Researcher: The target is an anti-sigma factor antagonist from Actinomycetes.

Target sequence: MAHKISNSDFVSDSAELAGGTLTIATVSHGSIVALTVWGSIDLLTVPQLTEAVDEAVAGRPEGLIIDLTYTDFLSSVGMAALVNAHDAVLPSGGRFGVVAEGSSTARPIKLVGLDQTISLYATIEDALQALTEELAPATRRASA

Starting nanobody, numbered sequentially along its chain: EVQLVESGGGLVQAGGSLRLSCVASGIPSLSNYLAWYRQPPGNERDWVATITRVTTTYADSVKGRFTVSRDNAKNTLYLQMNSLEPEDTATYYCWDLYSAIWGQGTLVTVSS

Computed backbone of the complex, before any changes:
């Protein structure tokens, strides 16, 4: 067992993770949690995104952002995971956004019309600004 | 092979109702994102309504008149259309995230 899971297995797992896995960084911006995803989101890798989302949602964030800026590929199961993240946050009154630009992520999202349900932003800065404004006290009637 | 088949379209007078069905075959289950779109004659395809596991959302033009629902056991998405208006005339398409394909559509014509 030690030979099976020791240095060689960890290196192989890391190499497999680099070839068939995601790297996900979690950063909190106040009450907003941002997940930045590197790699390709497909049937084999999407469980890692789902786990990261479940962990983030367990903290009851007021906002959740999934940043696909560095994502190489987004499959239909990956888009289903984005819908699941959206559905996990909204019932508690939270806000949800996706950062995506380019042909591997934003284009598939737009082609299937998912951007009609999920807010799509070009940059993490745009998403943070928008969610921060949406989460500002709605009863703050400065403009009314 | 995955197929989506819309049905239930037809000619109806303004103020009337129709229920559209979209049956999916060749997949083990409907996805957590299902939607209706429509394409008015000579125009682009417009989003109508979306249903996820926990939410439904509607285009402003149909809100309060249309209701989307699903029957997972039958792999079927529904669109109940009430208080139909001539501007609702279009070919209606369903969409399922897993299949990522469009059916042939079902034509709804609303006359005054």
């Amino acid at each position: 067992m030690a030979h099976k899971i020791s240095n060689s297995d960890f290196v192989s797992d890391s190499a497999e993770l680099a070839g068939g896995t995601l790297t996900i960084a979690t950063v909190s911006h106040g009450s907003i949690v941002a997940l930045t995803v590197w790699g390709s989101i497909d049937l084999l890798t999407v469980p890692q995104l789902t786990e990261a989302v479940d962990e983030a949602v367990a903290g009851r964030p007021e906002g959740l952002i999934i940043d696909l800026t560095y994502t190489d590929f987004l499959s239909s199961v990956g888009m289903a995971a984005l819908v699941n993240a959206h559905d996990a946050v909204l019932p508690s009154g939270g806000r949800f956004g996706v950062v995506a630009e380019g042909s591997s992520t934003a284009r598939p999202i737009k082609l299937v019309g998912l951007d009609q349900t999920i807010s799509l932003y070009a940059t993490i800065e745009d998403a943070l600004q928008a969610l921060t404004e949406e989460l500002a006290p709605a009863t703050r009637r400065a403009s009314a | 092979e995955v197929q989506l088949v819309e049905s239930g379209g037809g000619l109806v007078q303004a103020g009337g109702s129709l229920r559209l069905s979209c049956v999916a075959s060749g997949i083990p289950s409907l996805s957590n994102y299902l939607a209706w779109y429509r394409q008015p004659p000579g125009n682009e395809r417009d989003w109508v309504a979306t249903i996820t596991r926990v939410t439904t959302t509607y285009a402003d033009s149909v809100k309060g008149r249309f209701t989307v629902s699903r029957d997972n056991a039958k792999n079927t998405l529904y669109l109940q259309m009430n208080s139909l208006e001539p501007e609702d005339t279009a070919t209606y398409y369903c969409w399922d995230l897993y299949s990522a394909i469009w059916g042939q559509g079902t034509l709804v014509t609303v006359s005054s």

Modeller: The structures and the effects of each swap come from computation, not from laboratory measurement.

Researcher: What does the first step, p.Tyr33Val in the binder's CDR1, do?

Modeller: Predicted binding is about the same, so the starting design remains the current lead. Tyr33 rests against target Val83 and Leu114 and hydrogen-bonds to the Gly113 backbone. Valine keeps only Val83, but the pose shifts: binder Trp47 reaches target Gly113, and binder Thr57 meets target Gln116 and Thr117, which may compensate.

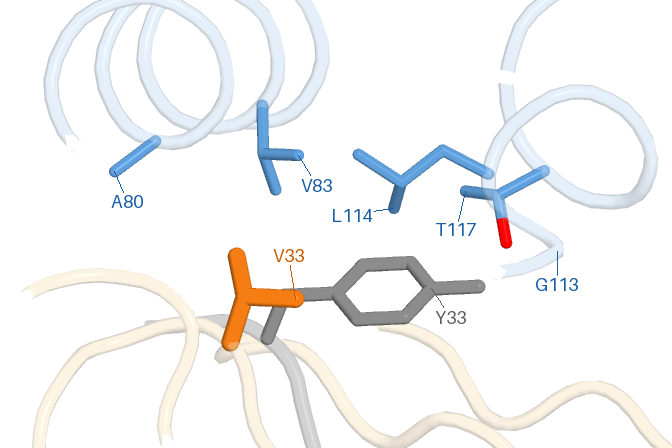
The p.Tyr33Val swap near target Val83 and Leu114, with the old side chain gray, the new one orange and target residues blue. Throughout, dashed lines are the polar contacts of just the one model drawn; the discussion ignores those that don't recur across predictions.

Researcher: And p.Tyr33Asp?

Modeller: It is predicted to impair binding severely. No reliable pose emerges, but a charged carboxylate probably suits nonpolar target Val83 and Leu114 much less than the ring does.

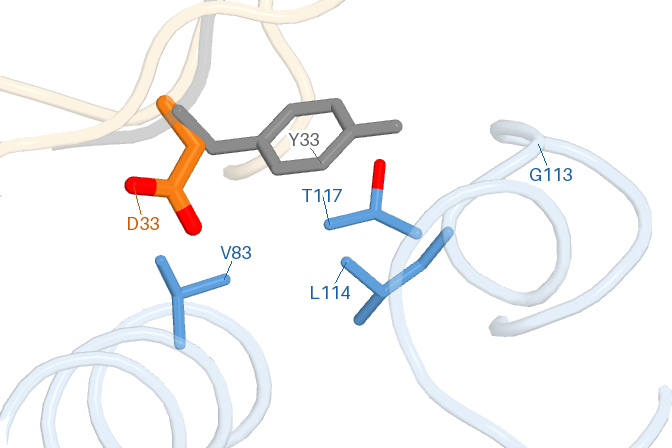
Binder p.Tyr33Asp, overlaid on the earlier pose, near target Val83 and Leu114.

Researcher: What about p.Thr52Tyr in CDR2?

Modeller: Predicted binding is far weaker. Thr52 touches target Val83 and Asp87 and hydrogen-bonds to the latter. The variant's placement is uncertain; tyrosine may be too large to fit against this helix.

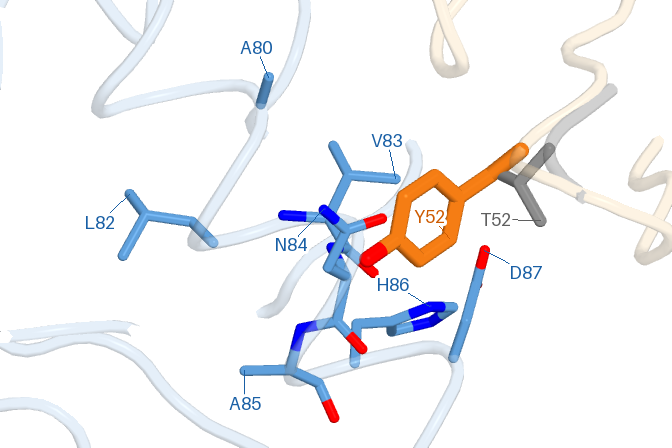
Binder p.Thr52Tyr, overlaid on the earlier pose, near target Val83 and Asp87.

Researcher: How does p.Tyr98Leu in CDR3 fare?

Modeller: It is predicted to improve binding and becomes the current lead. Tyrosine contacts target Val77, whereas leucine also reaches Ala80, perhaps fitting this nonpolar helical surface more closely. Binder Arg53 also gains a hydrogen bond to target Asn84.

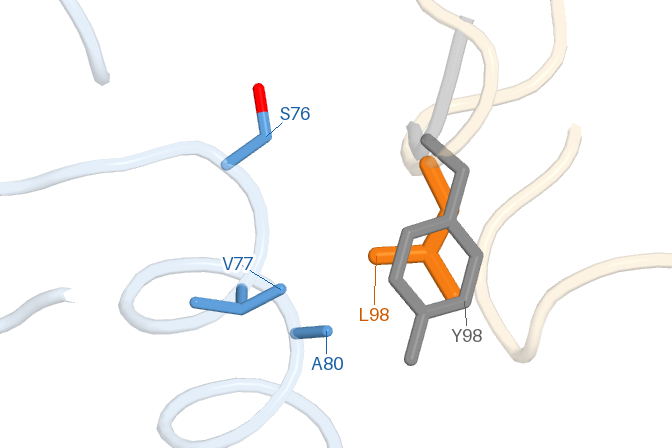
Binder p.Tyr98Leu beside target Ser76, Val77 and Ala80.

Researcher: The next step combines p.Asn32Pro, p.Arg53Asn and p.Ala100Pro.

Modeller: Together they are predicted to stabilize the complex, and all are carried forward. Pro32 gives up asparagine's hydrogen bonds to target Asn84 and the Ala80 backbone, and lies against Ala80, Val83 and Asn84. Asn53 loses arginine's bond to target Asn84, but its backbone still bonds to Asp87. Position 100, in CDR3, has no lasting target contact before or after, while binder Leu98 picks up target Ser76. The prolines may stiffen their loops, though no single swap can be credited.

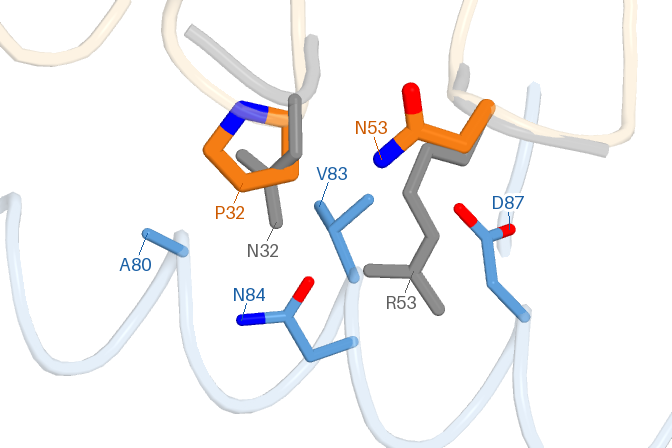
Binder p.Asn32Pro and p.Arg53Asn beside target Ala80, Val83, Asn84 and Asp87.

Researcher: What happens with p.Thr52Ile, p.Thr57Ser and p.Leu97Ile?

Modeller: The set is predicted to destabilize the complex greatly, and no dependable pose results. Isoleucine cannot reproduce Thr52's side-chain bond to target Asp87. In CDR3, altered branching could disturb Leu97's fit against target Met79, Ala80 and Val112. Thr57, in CDR2, only grazes the target, but the effects cannot be separated.

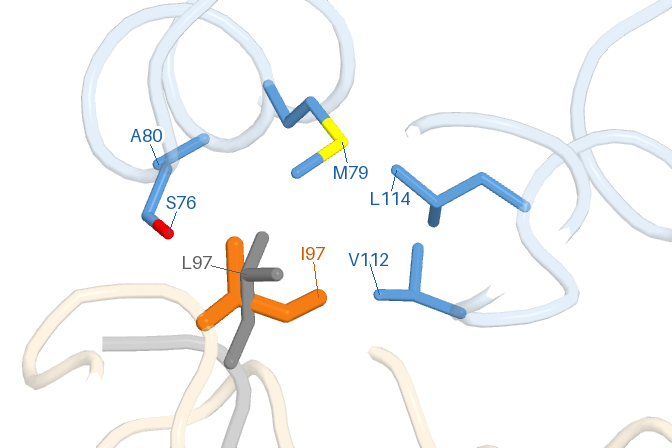
Binder p.Leu97Ile beside target Met79, Ala80 and Val112.

Researcher: And p.Tyr33Arg?

Modeller: Much weaker binding is predicted. Arginine keeps target Val83 and bonds to the Val112 and Gly113 backbones, but loses tyrosine's packing and backbone bond with Leu114. Binder Thr57 gains a bond to target Thr117, while binder Leu98 leaves target Ser76. Placing a charge by this nonpolar patch may add to the cost.

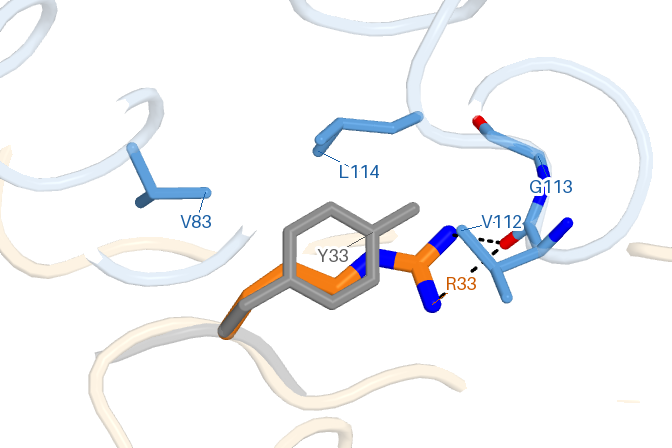
Binder p.Tyr33Arg near target Val83 and Leu114, with the old binder overlaid on the new pose.

Researcher: What about p.Tyr33Lys, p.Trp95Ile and p.Leu98Asp together?

Modeller: They are predicted to impair binding heavily, and the binder cannot be placed reliably. Charges replace Tyr33 and Leu98, which both cover largely nonpolar target surface, and CDR3 loses the Trp95 ring that leans on target Val112. Any of these could contribute.

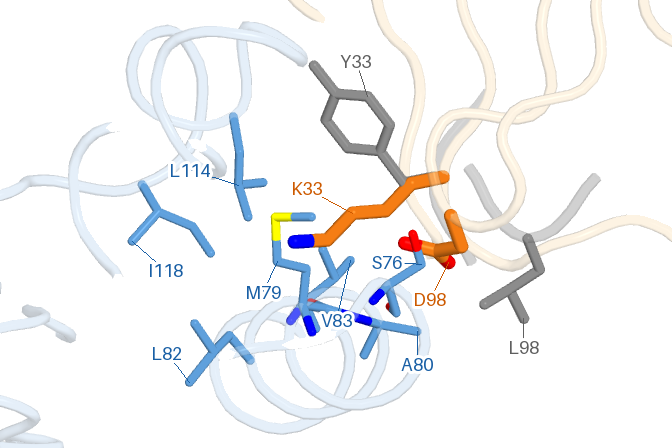
Binder p.Tyr33Lys and p.Leu98Asp, overlaid on the earlier pose, near target Ala80, Val83 and Leu114.

Researcher: What does p.Thr50Lys in CDR2 do?

Modeller: Predicted binding is stronger, making this the current lead. Threonine only brushes target Thr117, whereas lysine hydrogen-bonds to the target's Val112 backbone. Its length probably brings its amino group within reach of a carbonyl at the helix end. Binder Tyr33 gives up its own bond to that backbone, and now touches and bonds to target Thr117.

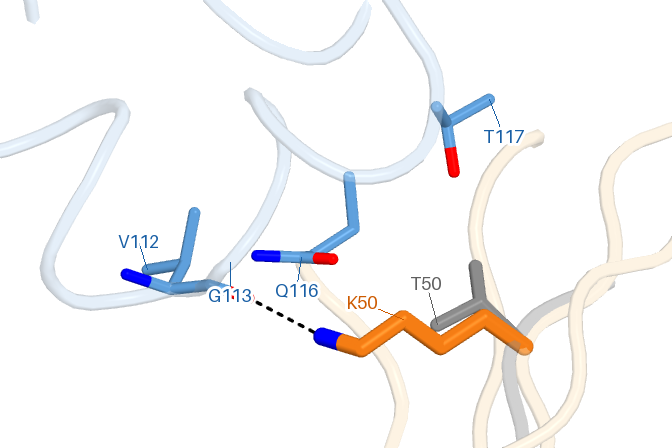
Binder p.Thr50Lys beside target Val112, Gly113, Gln116 and Thr117.

Researcher: Next come p.Tyr33Asn, p.Val54Ala and p.Leu98Ile.

Modeller: A large destabilization of the complex is predicted, with no trustworthy pose. Smaller residues may forfeit Tyr33's packing against target Val83, Leu114 and Thr117, and that of Val54, in CDR2, against target Asp87 and Pro91. Isoleucine also reshapes the side chain facing target Val77.

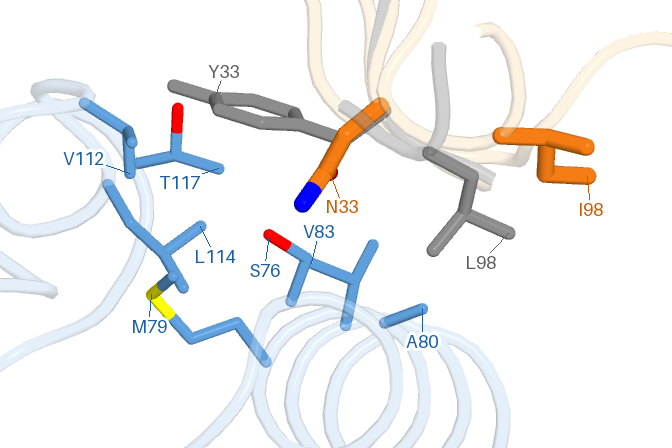
Binder p.Tyr33Asn and p.Leu98Ile, overlaid on the earlier pose, near target Ala80, Val83 and Leu114.

Researcher: And p.Tyr33Asn and p.Leu98Ile with p.Thr57Ser instead?

Modeller: Predicted binding is again far weaker, and the pose is unresolved. Binder Val54 is intact, so the drop does not require changing it. Losing the Tyr33 ring is a plausible cause, but this step does not isolate it.

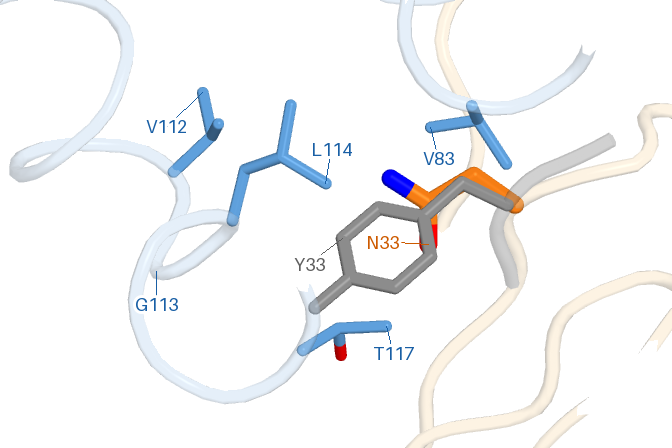
Binder p.Tyr33Asn, overlaid on the earlier pose, near target Val83, Leu114 and Thr117.

Researcher: How does p.Tyr33Val fare in the current lead?

Modeller: Here it is predicted to impair binding sharply. Valine touches target Val83 and Leu114 but loses the bonds to Gly113 and Thr117, and binder Pro32 loses contact with target Val83. The swap is about neutral in the starting design, perhaps because the shifted pose there supplies compensating contacts that do not appear here.

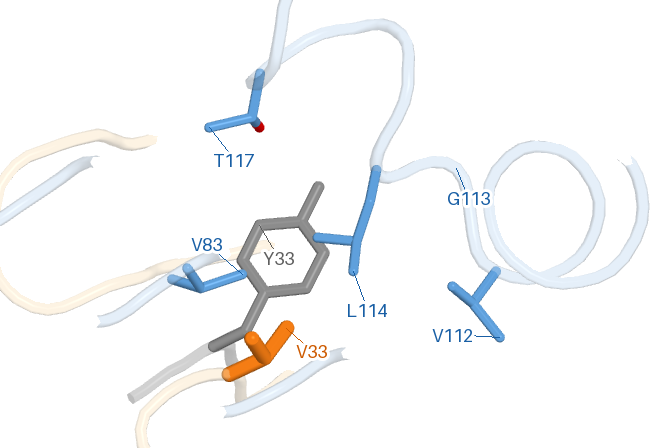
Binder p.Tyr33Val beside target Val83, Gly113, Leu114 and Thr117.

Researcher: What about p.Pro32Asp?

Modeller: It is predicted to destabilize the complex badly. Proline sits against target Ala80, Val83 and Asn84. Aspartate yields no settled pose; it may loosen the loop and bring a charge onto a mostly nonpolar patch.

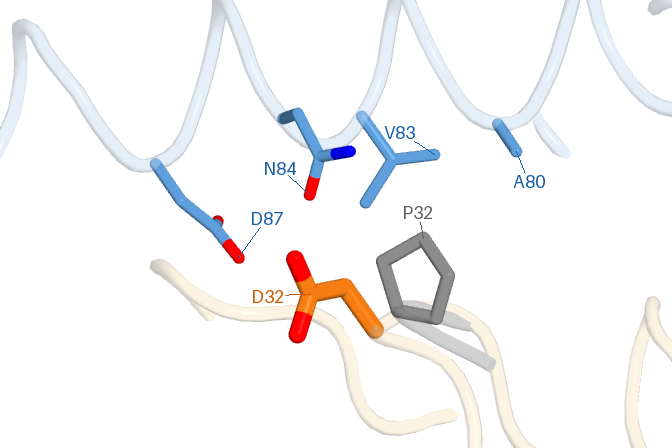
Binder p.Pro32Asp, overlaid on the earlier pose, near target Ala80, Val83 and Asn84.

Researcher: And p.Tyr33Ser?

Modeller: Predicted binding is much weaker. Of tyrosine's target partners, serine retains only Val83. It has a hydroxyl too, but seems too short to reach Gly113 or Thr117, and nothing is gained elsewhere.

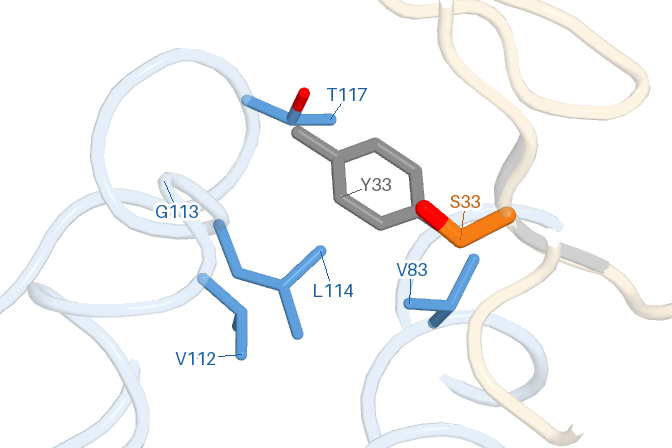
Binder p.Tyr33Ser beside target Val83, Gly113, Leu114 and Thr117.

Researcher: What comes of p.Tyr33Phe, p.Asn53Arg and p.Thr57Asn?

Modeller: Predicted binding is essentially unchanged, so the current lead stays. Phenylalanine lies against target Val83, Gly113 and Leu114 without tyrosine's hydrogen bonds. Meanwhile, binder Arg53 gains a bond to target Asn84, Asn57 to target Thr117, and Lys50 to target Gln116 and the Gly113 backbone. These may offset the missing hydroxyl, so phenylalanine alone need not be neutral.

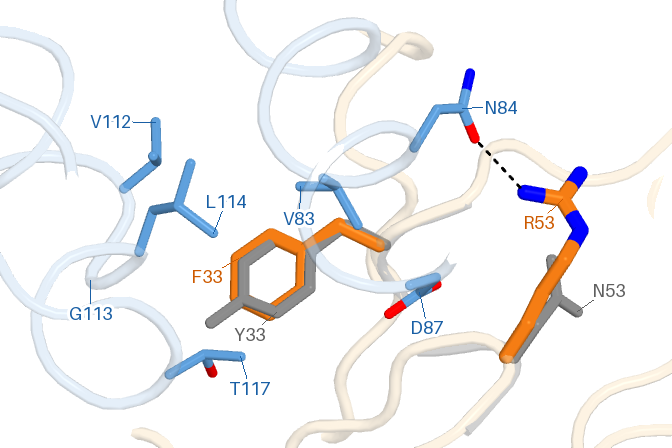
Binder p.Tyr33Phe and p.Asn53Arg beside target Val83, Asn84, Asp87 and Leu114.

Researcher: And p.Val54Phe?

Modeller: The swap is predicted to impair binding. Phenylalanine keeps valine's contact with target Asp87 but loses Pro91, suggesting that the ring fits poorly where helix gives way to loop. New bonds from binder Lys50 to target Gly113 and Gln116 apparently do not make up for it.

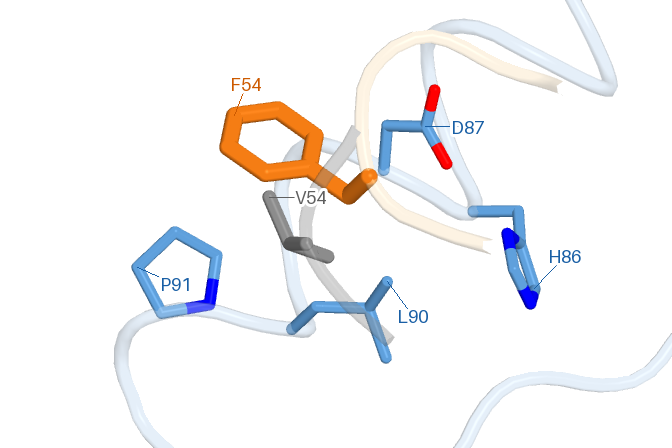
Binder p.Val54Phe beside target His86, Asp87, Leu90 and Pro91.

Researcher: What about p.Tyr33Met, p.Lys50Leu and p.Leu98Tyr?

Modeller: Far weaker binding is predicted, with the binder's placement in doubt. Methionine lacks Tyr33's ring and hydroxyl, leucine cannot make Lys50's bond to target Val112, and position 98 reverts to the less favored tyrosine. Their separate shares are unknown.

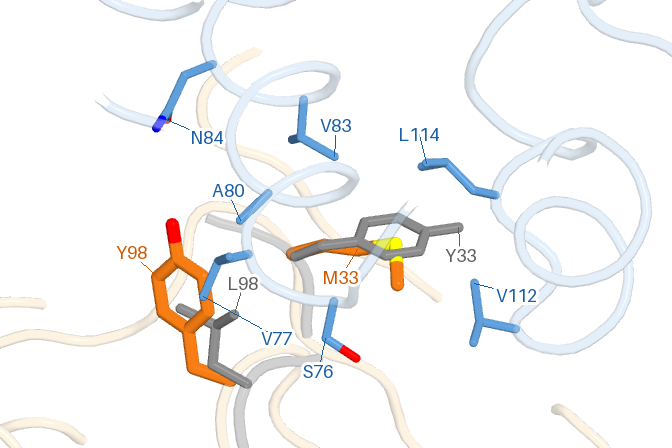
Binder p.Tyr33Met and p.Leu98Tyr, overlaid on the earlier pose, near target Val77, Val83 and Leu114.

Researcher: Which design is best overall?

Modeller: The one carrying p.Asn32Pro, p.Thr50Lys, p.Arg53Asn, p.Tyr98Leu and p.Ala100Pro. Its predicted binding is far stronger than the starting design's, and its interface is modelled with confidence.

Final sequence: EVQLVESGGGLVQAGGSLRLSCVASGIPSLSPYLAWYRQPPGNERDWVAKITNVTTTYADSVKGRFTVSRDNAKNTLYLQMNSLEPEDTATYYCWDLLSPIWGQGTLVTVSS

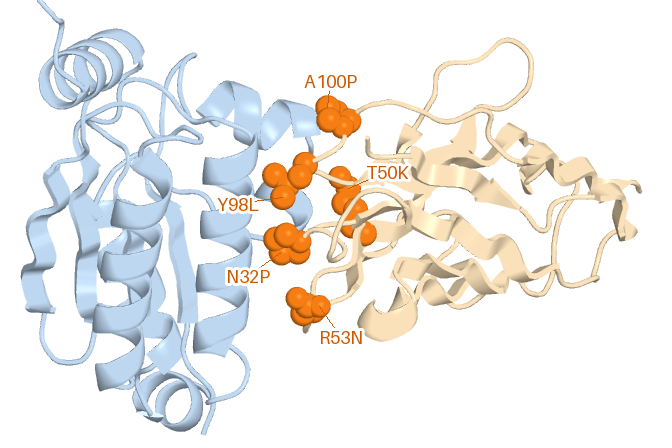
The final complex, with the target pale blue, the binder pale orange and side chains that differ from the start as orange spheres.

Researcher: So what does this target want from a binder?

Modeller: The predictions favor nonpolar cover for its helices, with hydrogen bonds around it. Binder Pro32, Leu97 and Leu98 cover the helix running from target Ser76 through Asn84. Binder Trp95 and framework Trp47 rest on target Val112 and Gln116 respectively, though neither is changed alone.

At binder position 33 they favor tyrosine, which lies on target Val83 and Leu114 while bonding to Gly113 and Thr117. Position 50 benefits from a long donor, lysine, that reaches the target's Val112 backbone. Near target Asp87, compact residues are preferred: hydrogen-bonding threonine at binder position 52 and valine at 54. Position 53 bonds there through its backbone as either asparagine or arginine.

The predictions argue against aspartate at binder position 32, charges at 33, and bulky rings at 52 or 54. Small residues at 33 are also disfavored in the improved design, so a swap tolerated in one background needs rechecking in another.